# A nanobody against a bacterial DnaJ domain-containing protein: design review

The most distinctive residue of this site was a tyrosine, the only aromatic among the target residues under the binder. Around it lay leucine, isoleucine and alanine, with lysines on one side and two acidic residues on another. The target was a DnaJ domain-containing protein from Bacteria, and the binder was a nanobody (VHH). J-domains are best known for stimulating the ATPase activity of Hsp70 chaperones. Everything below, structures and outcomes alike, came from computation; nothing was measured at the bench.

Target sequence: MHTVKLNGKEIKLFRDEVASHQKLAELIRKAERKCLRQLNLEDSATKAEIKARFKDLVKRHHPDLNRGDRRSEDKLREVIQAYNYLKQAGLV

Starting nanobody sequence: QVQLQESGGGLVQAGGSLRLSCAASGSISIGYAAGWYRQAPGKQREFVAISVMEFAFYAGSVKGRFTISRDNAKNTVYLQMNSLEPEDTAVYYCNVLDPRGNYWGQGTQVTVSA

The predicted pose of the binder on its target:
Amino acid sequence: MHTVKLNGKEIKLFRDEVASHQKLAELIRKAERKCLRQLNLEDSATKAEIKARFKDLVKRHHPDLNRGDRRSEDKLREVIQAYNYLKQAGLV
Amino acid sequence: QVQLQESGGGLVQAGGSLRLSCAASGSISIGYAAGWYRQAPGKQREFVAISVMEFAFYAGSVKGRFTISRDNAKNTVYLQMNSLEPEDTAVYYCNVLDPRGNYWGQGTQVTVSA
């Protein structure tokens, strides 16, 4: 079993899995960028900016302010999912 | 310590279908990156599928036949395997990457008979 680094993380791989490593890294970077875009942020956003934008978007799309609006409910779900992904990635 | 439990393997005839499940337990989350690999007797373990959010990537030999999916509420990743061929016979391993590490299940056997 090999230990390799992927976006700063150590990952243990069987010897035959190295070829998929680049593709995994590409998909993770794509997901992180999408999450930042869903929060209307650039790739250079800081942890503080991500947290602040999340709080603002949750407030704007909260059910108390958007009674029965399905688009706001869908947006809120997307914002929460994006933030949770960025948190798991260590960017928040 | 391994905290991934694969299930859903078994014996199936060519052309059949199976659905594999991988339930992650404890503090391990399937939400960052999760995938499936397989190893046939006498062969190297090979990539099958990766799921990262809505994005998925498949090995060429399974594309169009296999579908990876997730249920984040159940912390479970799935592999729907359709149009199975004898060449799909292998031990299938779940793989989960989260902030604390890269985790593997112990595997589930899939056997496809002609």

Both chains are numbered sequentially from the first residue shown, so binder numbers do not follow an antibody numbering scheme.

The distinctive residue was target Tyr85. In the starting model, binder Tyr32 in CDR1 packed on it and on target Ile28, Gln88, Ala89 and Lys9, while its backbone hydrogen-bonded to Tyr85 and Gln88. From CDR2, binder Val52 and Met53 also reached Tyr85. Binder Glu54 formed a salt bridge with target Lys34, and binder Phe55 and Phe57 lay on target Lys30 and Lys23. Binder Leu97 and Pro99 in CDR3 touched target Ile11 and Gln88. Framework residues, notably binder Arg45, met the acidic target pair Asp16 and Glu17.

Each mutant was built from the running best, meaning the best design up to that point, and compared with it.

## 1. Met53 to Tyr

The first mutant carried one replacement in CDR2, Met53 to Tyr. It was predicted to bind better than the start and became the running best. Met53 had packed on target Ala31, Cys35 and Tyr85. Tyr53 kept all three, added Lys34 and Gln81, and hydrogen-bonded to Gln38. The gain came despite losses elsewhere, including the salt bridge between binder Arg45 and target Glu17. A likely reason is that tyrosine joins a broad ring to a polar hydroxyl, which suits a pocket with both greasy and polar walls.

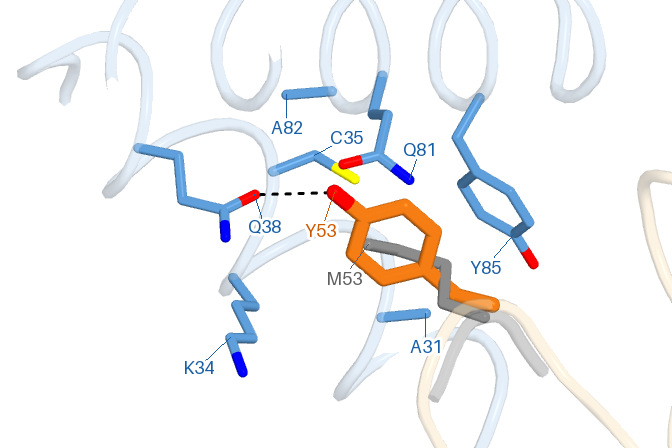
Met53 to Tyr in close-up, with the old side chain in gray, the new one in orange and target residues, including Ala31, Cys35, Gln38 and Tyr85, in blue. Dashes in these pictures mark polar contacts in a single prediction; the text follows the consensus of the predictions, so the two can differ.

## 2. Leu97 to Lys

The next replacement was in CDR3, Leu97 to Lys. Predicted affinity increased, and the mutant became the running best. Leu97 had packed on target Ile11 and Leu24. Lys97 gave up Ile11, still lay along Leu24, and formed a salt bridge with target Glu17. The lysine probably helped by pairing its charge with the acidic residue while its long aliphatic stem kept some nonpolar contact.

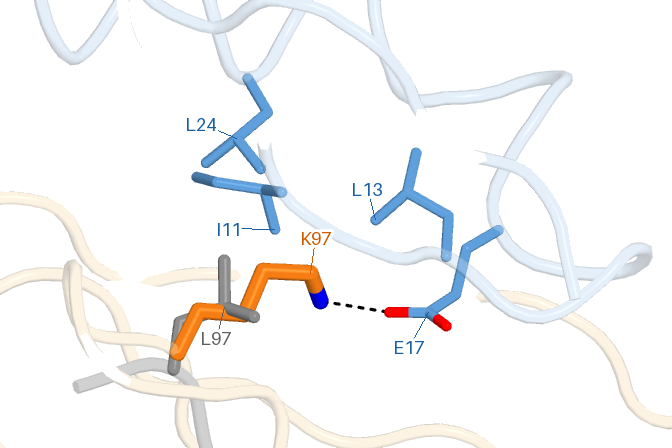
Leu97 to Lys in close-up, beside target Ile11, Leu13, Glu17 and Leu24.

## 3. Phe55 to Tyr

This mutant changed Phe55 to Tyr in CDR2, adding one hydroxyl to the ring. Computed binding stayed about level, so the running best was kept. Phe55 had packed on target Lys30, Ala31 and Lys34; Tyr55 held the first two and let go of Lys34. Binder Tyr53 also lost its packing on Lys34, and binder Trp104 its packing on Glu17. The aromatic ring, common to both side chains, may have mattered more here than the added hydroxyl.

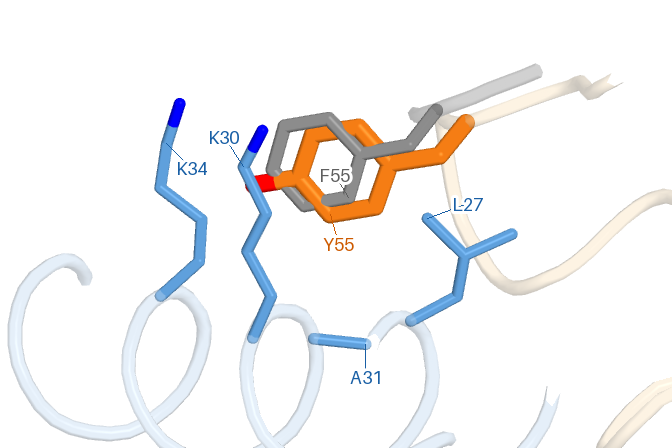
Phe55 to Tyr in close-up, near target Leu27, Lys30, Ala31 and Lys34.

## 4. Tyr53 to Trp

Here Tyr53 was replaced by Trp, a larger aromatic. The mutant was predicted to bind far worse, and the running best stood. Tyr53 had been packed among target Ala31, Lys34, Cys35, Gln38, Gln81, Ala82 and Tyr85, with a hydrogen bond to Gln38. For Trp53 the model reached no trustworthy placement, so no new contacts can be described. The bulkier double ring may simply have been too large for a space that tyrosine already filled.

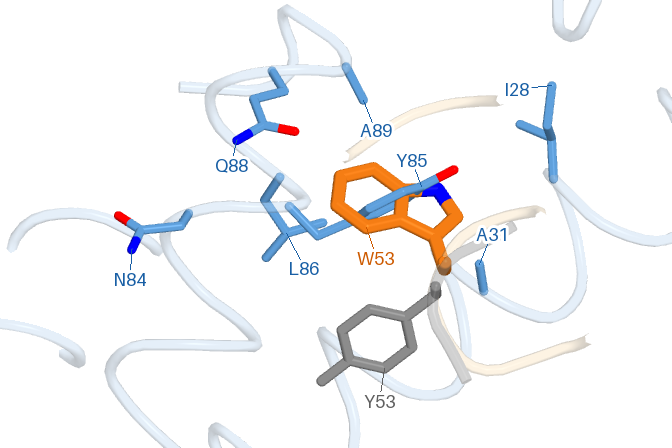
Tyr53 to Trp, with the mutant laid onto the earlier design's pose, near target Ala31, Tyr85, Gln88 and Ala89.

## 5. Gly31 to Thr, Val52 to Leu, Phe57 to Glu

Three replacements came together: Gly31 to Thr in CDR1, and Val52 to Leu and Phe57 to Glu in CDR2. The mutant was expected to reduce affinity, and it was not carried forward. Thr31 made only the slight contact with target Tyr85 and Gln88 that Gly31 had made. Leu52 kept target Leu27 but lost Ile28. Glu57 left target Lys23 for Leu27, with no salt bridge to the lysine. Binder Tyr32 also lost its backbone hydrogen bond to Gln88. An acidic side chain against a leucine is a poor chemical match, which may have contributed, but the three effects cannot be separated.

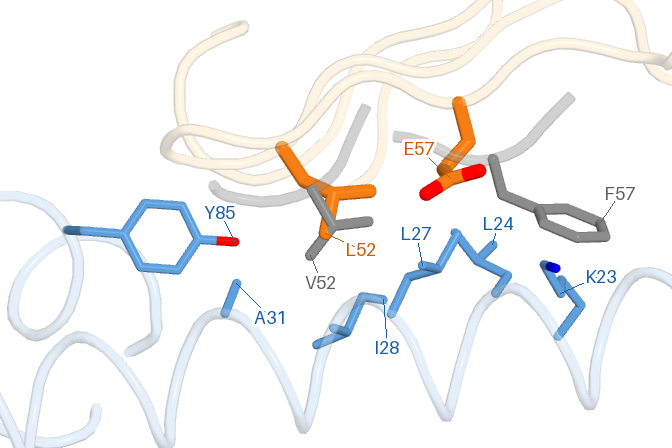
Val52 to Leu and Phe57 to Glu in close-up, near target Lys23, Leu24, Leu27 and Ile28.

## 6. Gly31 to Tyr, Ala33 to Val, Val52 to Asp

This mutant combined Gly31 to Tyr and Ala33 to Val in CDR1 with Val52 to Asp in CDR2. Predicted affinity decreased sharply, leaving the running best in place. Before the change, Val52 packed on target Leu27 and Ile28, while Gly31 and Ala33 sat close to the target with little real contact. The modelled pose was too uncertain to show where the new side chains went. Placing a charged aspartate against two greasy residues was probably unfavorable, though the blame cannot be assigned among the three.

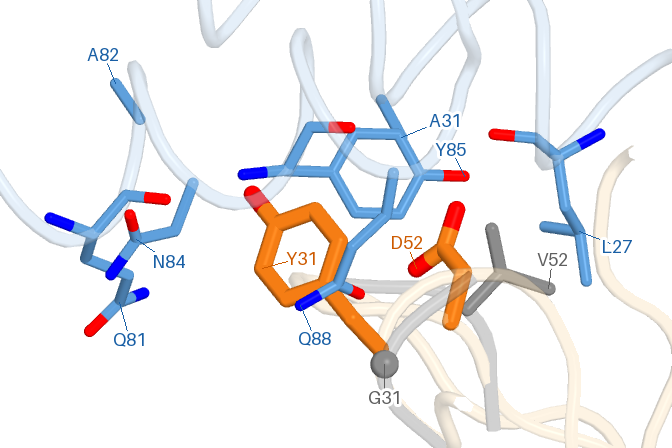
Gly31 to Tyr and Val52 to Asp, with the mutant laid onto the earlier design's pose, near target Leu27, Ala31, Tyr85 and Gln88.

## 7. Gly31 to Ser, Tyr53 to Gly, Phe55 to Trp

The replacements were Gly31 to Ser, Tyr53 to Gly and Phe55 to Trp. Computed binding went down by a large margin, and the running best remained. Tyr53 had supplied the wide packing around target Ala31, Cys35 and Tyr85 and the hydrogen bond to Gln38; Phe55 had covered Lys30, Ala31 and Lys34. No reliable pose emerged for the mutant. Glycine has no side chain with which to replace any of tyrosine's contacts, a plausible part of the loss, but the other two replacements were never separated from it.

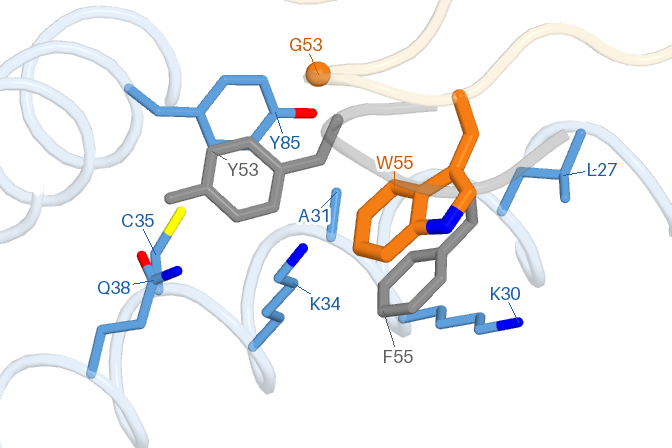
Tyr53 to Gly and Phe55 to Trp in close-up, near target Lys30, Ala31, Lys34, Cys35, Gln38 and Tyr85.

## 8. Gly31 to Ala, Tyr53 to Phe, Lys97 to Phe

This time Gly31 became Ala, Tyr53 became Phe and Lys97 became Phe. The mutant was predicted to bind far worse and was set aside. In the running best, Tyr53 hydrogen-bonded to target Gln38, and Lys97 formed a salt bridge with target Glu17. Phenylalanine can do neither through its side chain, so lost polar contacts are a reasonable suspicion. With no dependable pose, and three changes at once, the suspicion could not be checked.

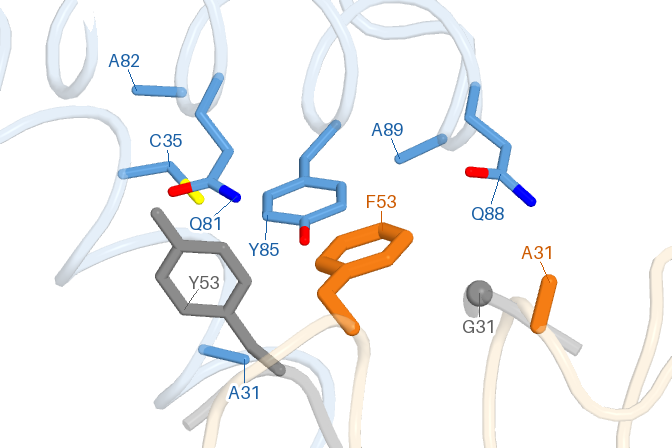
Gly31 to Ala and Tyr53 to Phe in close-up, near target Ala31, Cys35, Gln81, Tyr85 and Gln88.

## 9. Tyr32 to His, Tyr53 to Lys, Pro99 to Thr

One replacement fell in each CDR: Tyr32 to His, Tyr53 to Lys and Pro99 to Thr. A large drop in predicted affinity followed, and the running best was unchanged. Tyr32 had packed on target Ile28, Tyr85 and Ala89, Tyr53 had filled its mixed pocket, and Pro99 had rested on Gln88 and Ala89. The model could not place the mutant with confidence. Lys53 would have brought a positive charge toward target Lys34, a likely source of repulsion, but it was only one of three changes.

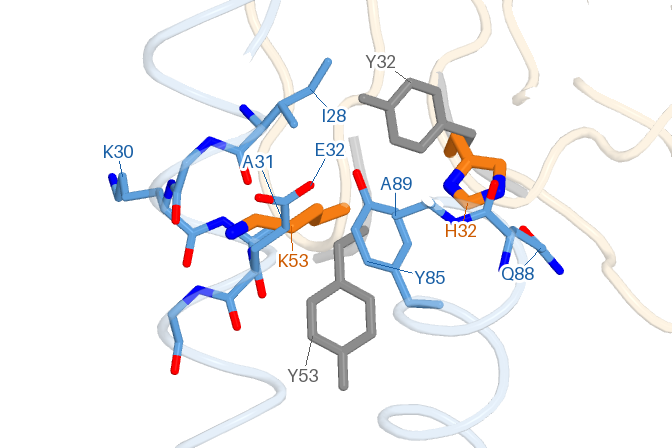
Tyr32 to His and Tyr53 to Lys, with the mutant laid onto the earlier design's pose, near target Ile28, Ala31, Tyr85, Gln88 and Ala89.

## 10. Tyr32 to Arg

A single replacement in CDR1 turned Tyr32 into Arg. It was expected to reduce affinity greatly, and the running best stayed. Tyr32 had set its ring against target Ile28, Tyr85 and Ala89, while its backbone hydrogen-bonded to Tyr85 and Gln88. Arg32 was given no convincing position. Because nothing else changed, the loss belonged to this position; a charged, flexible chain probably suited the largely nonpolar surroundings less well than an aromatic ring.

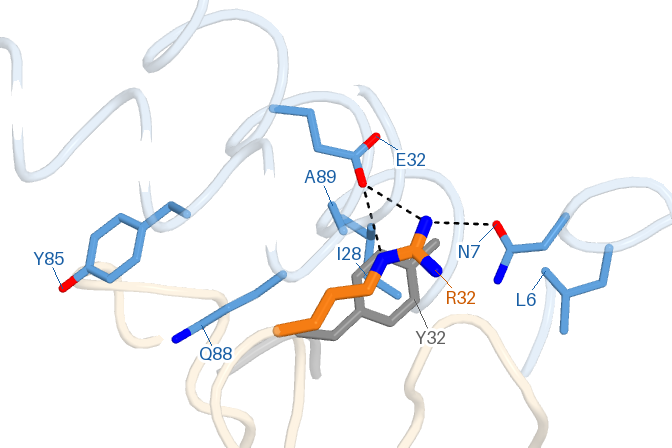
Tyr32 to Arg in close-up, near target Ile28, Glu32, Tyr85, Gln88 and Ala89.

## 11. Gly31 to Ser, Tyr53 to Phe, Phe57 to Asp

This mutant paired Gly31 to Ser with Tyr53 to Phe and Phe57 to Asp. It was predicted to bind worse, so the running best held. Asp57 kept packing on target Lys23 and added a salt bridge to it. Phe53 held Ala31, Lys34, Cys35 and Tyr85, but lost Gln81, Ala82 and all contact with Gln38. Binder Glu54 also lost a hydrogen bond to Gln81, and the backbone of binder Tyr32 lost its bond to Gln88. The missing tyrosine hydroxyl may have cost more than the new salt bridge returned, although the changes were not tested apart.

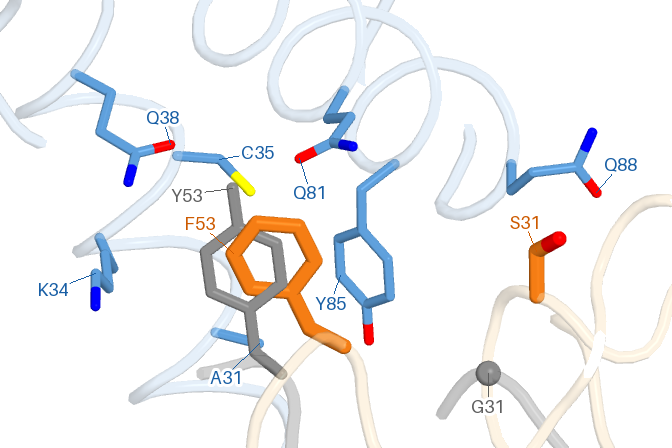
Gly31 to Ser and Tyr53 to Phe in close-up, near target Ala31, Lys34, Cys35, Gln38, Gln81 and Tyr85.

## 12. Ser29 to Lys, Gly31 to Arg, Phe57 to Gly

Two basic residues entered CDR1, Ser29 to Lys and Gly31 to Arg, alongside Phe57 to Gly in CDR2. Computed binding fell heavily, and the running best was retained. Lys29 packed on target Gln88, an improvement on the faint contact of Ser29. Arg31 only grazed Tyr85. Gly57 abandoned Lys23 and came marginally near Leu27, and binder Tyr32 lost its backbone hydrogen bond to Gln88. The loss of the Phe57 side chain, which had covered Lys23, probably hurt, but the contacts do not fully account for so large a fall.

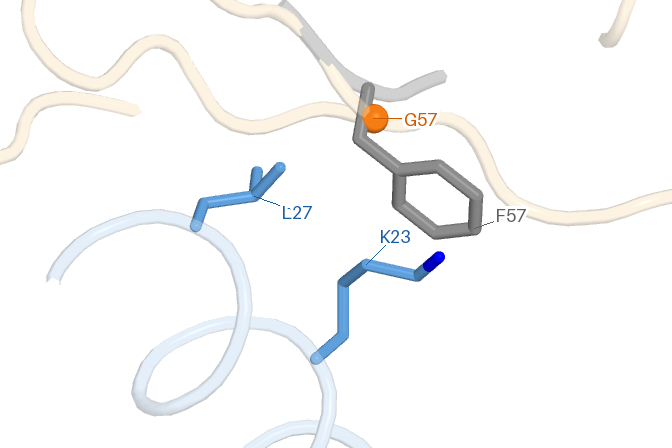
Phe57 to Gly in close-up, near target Lys23 and Leu27.

## 13. Ala33 to Val

The replacement here was small: Ala33 to Val in CDR1. Even so, the mutant was predicted to bind far worse, and it was not adopted. Ala33 had come only marginally near target Leu24; Val33 came marginally near Ile80 instead. The larger changes were around it. Binder Tyr32 lost its packing on Ile28 and its backbone hydrogen bond to Tyr85, and binder Tyr37 lost its hydrogen bond to Ser20. The extra bulk may have disturbed a tight spot and shifted the binder.

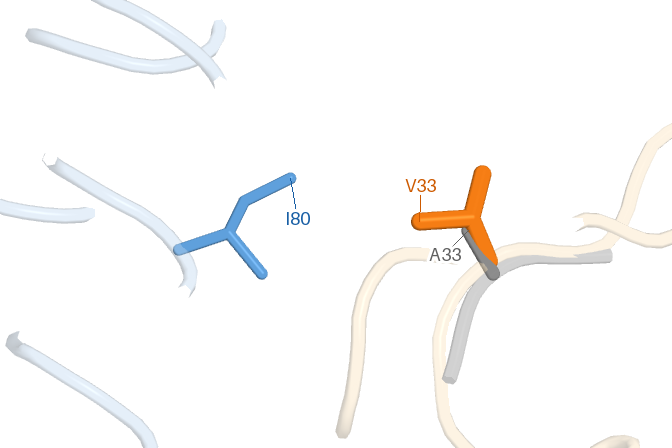
Ala33 to Val in close-up, with the old binder laid onto the new pose, near target Ile80.

## 14. Lys97 to Tyr

In CDR3, Lys97 was replaced by Tyr. Predicted affinity was essentially unchanged, so the running best was kept. Lys97 had paired with target Glu17 and packed on Leu24. Tyr97 gave up the salt bridge, kept Leu24, and spread onto Leu6 and Ile11; binder Ser29 also gained a hydrogen bond to Gln88. The extra nonpolar contact of the ring seems to have roughly offset the lost charge pairing.

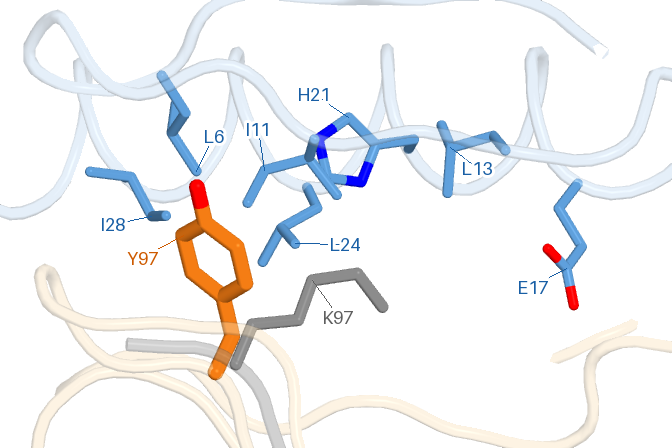
Lys97 to Tyr in close-up, near target Leu6, Ile11, Glu17 and Leu24.

## 15. Gly31 to Leu, Pro99 to Arg, Asn102 to Ser

This mutant combined Gly31 to Leu in CDR1 with Pro99 to Arg and Asn102 to Ser in CDR3. It was predicted to bind better and became the running best. Leu31 packed on target Gln88, which Gly31 had hardly met. Arg99 kept Gln88 and Ala89 and reached Gly90. Ser102 retained the hydrogen bond to Glu17 but lost the one to the backbone of Lys12, and binder Tyr32 lost its backbone bond to Gln88. Longer side chains at 31 and 99 may have widened the contact, but the gain belonged to the trio.

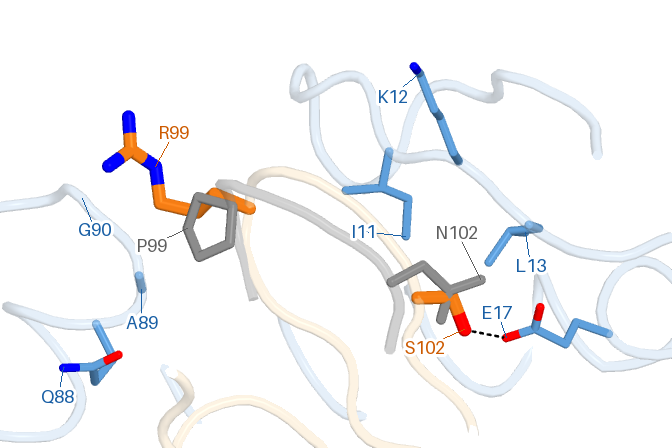
Pro99 to Arg and Asn102 to Ser in close-up, near target Lys12, Glu17, Gln88, Ala89 and Gly90.

## 16. Tyr53 to His, Phe57 to Val, Ser102 to Glu

The replacements were Tyr53 to His, Phe57 to Val and Ser102 to Glu. The mutant was expected to reduce affinity greatly, and the running best remained. His53 still hydrogen-bonded to target Gln38 and packed on Ala31, Cys35 and Tyr85, but lost its contacts with Lys34, Gln81 and Ala82. Val57 kept Lys23 and added Leu27. Glu102 lost the hydrogen bond that Ser102 had made to Glu17 and held no lasting target contact. Two like charges would tend to repel, a possible factor among several.

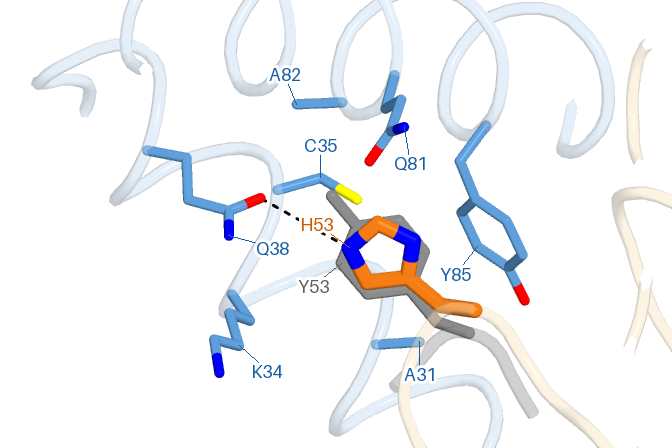
Tyr53 to His in close-up, near target Ala31, Lys34, Cys35, Gln38, Gln81, Ala82 and Tyr85.

## 17. Phe57 to Asp, Asp98 to Ser, Gly101 to Arg

This mutant joined Phe57 to Asp in CDR2 with Asp98 to Ser and Gly101 to Arg in CDR3. Predicted affinity increased, and it became the running best. Asp57 still packed on target Lys23, now with a charge opposite to the lysine's, though the model showed no salt bridge. Ser98 and Arg101 had no stable contact with the target. Binder Arg99 gained a side-chain hydrogen bond to the backbone of Ala89, while framework contacts of binder Tyr37, Arg45 and Trp104 were lost. The contacts do not clearly explain the gain, and no single replacement can claim it.

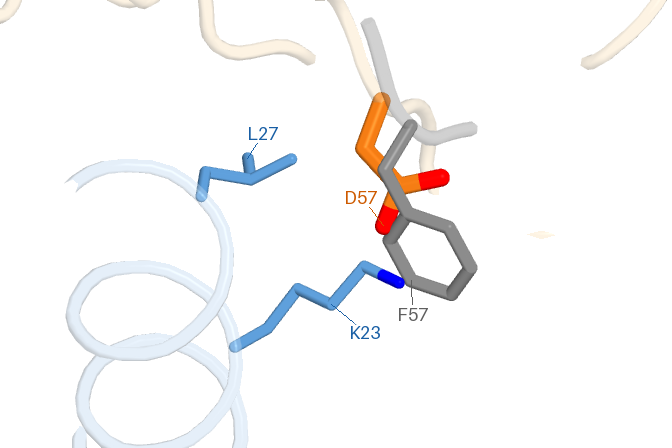
Phe57 to Asp in close-up, near target Lys23 and Leu27.

## 18. Arg99 to Trp

Arg99 in CDR3 was replaced by Trp. The mutant was predicted to bind worse, and the running best was left as it was. Trp99 kept packing on target Ala89 and Gly90 and added Lys9, but lost the hydrogen bond to the backbone of Ala89. Binder Lys97 regained its salt bridge with Glu17, yet hydrogen bonds to the target from binder Tyr37, Tyr53 and Glu54 disappeared. The wider aromatic surface probably did not repay the lost polar contacts.

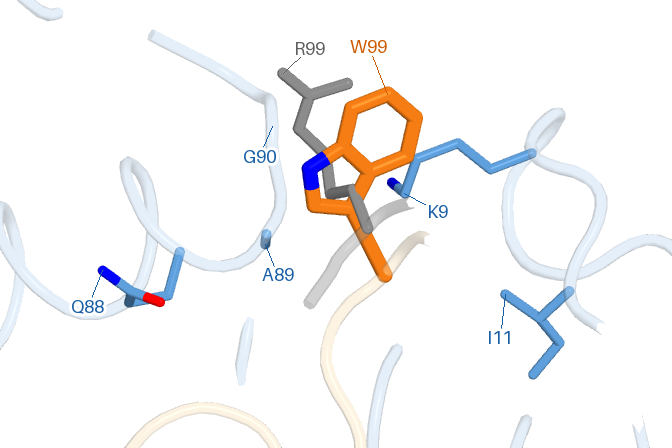
Arg99 to Trp in close-up, near target Lys9, Gln88, Ala89 and Gly90.

## The final design

The best design overall was the mutant with Asp57, Ser98 and Arg101, which also carried the earlier Tyr53, Lys97, Leu31, Arg99 and Ser102. It was predicted to bind far better than the start, with a confidently modelled interface.

Final nanobody sequence: QVQLQESGGGLVQAGGSLRLSCAASGSISILYAAGWYRQAPGKQREFVAISVYEFADYAGSVKGRFTISRDNAKNTVYLQMNSLEPEDTAVYYCNVKSRRRSYWGQGTQVTVSA

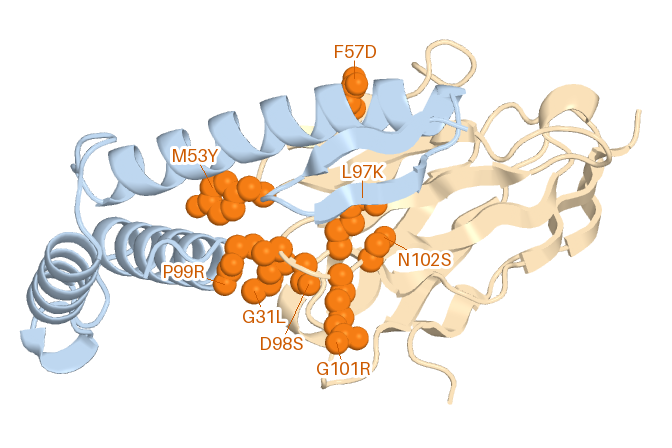
The whole final complex, with the target in pale blue, the binder in pale orange, and the side chains that differ from the start as orange spheres.

## What this target wants from a binder

The predictions favored a binder built around two tyrosines. At 53, tyrosine filled the pocket between target Ala31, Cys35, Gln81 and Tyr85 and bonded to Gln38. Methionine was predicted to be weaker and tryptophan, tested alone, far weaker. Phenylalanine, histidine, lysine and glycine appeared only in combinations that lost. At 32, an aromatic ring against Ile28, Tyr85 and Ala89 was favored; arginine alone was very costly, and histidine was seen only in a losing group.

The residues around them wanted restraint. Ala33 was best left small, since valine alone brought a large predicted loss. Val52 suited greasy Leu27 and Ile28; leucine and aspartate there came only in losing mixtures. At 55, phenylalanine and tyrosine were nearly equal over Lys30 and Ala31, while tryptophan was never isolated.

Charge and reach mattered at the edges. At 97, lysine was favored over leucine, and tyrosine matched lysine. At 99, arginine was favored over tryptophan near Ala89 and Gly90, though its advantage over proline was seen only within a trio. Leu31 and Ser102 rest on that same trio. Asp57 is plausible opposite Lys23, but it appeared in one winning and one losing combination, so its own value remains open, as do those of Ser98 and Arg101. The predictions advise against oversized rings at 53, added bulk at 33 and a charged side chain at 32, and they give weaker reason to avoid an acid at 102, near target Glu17.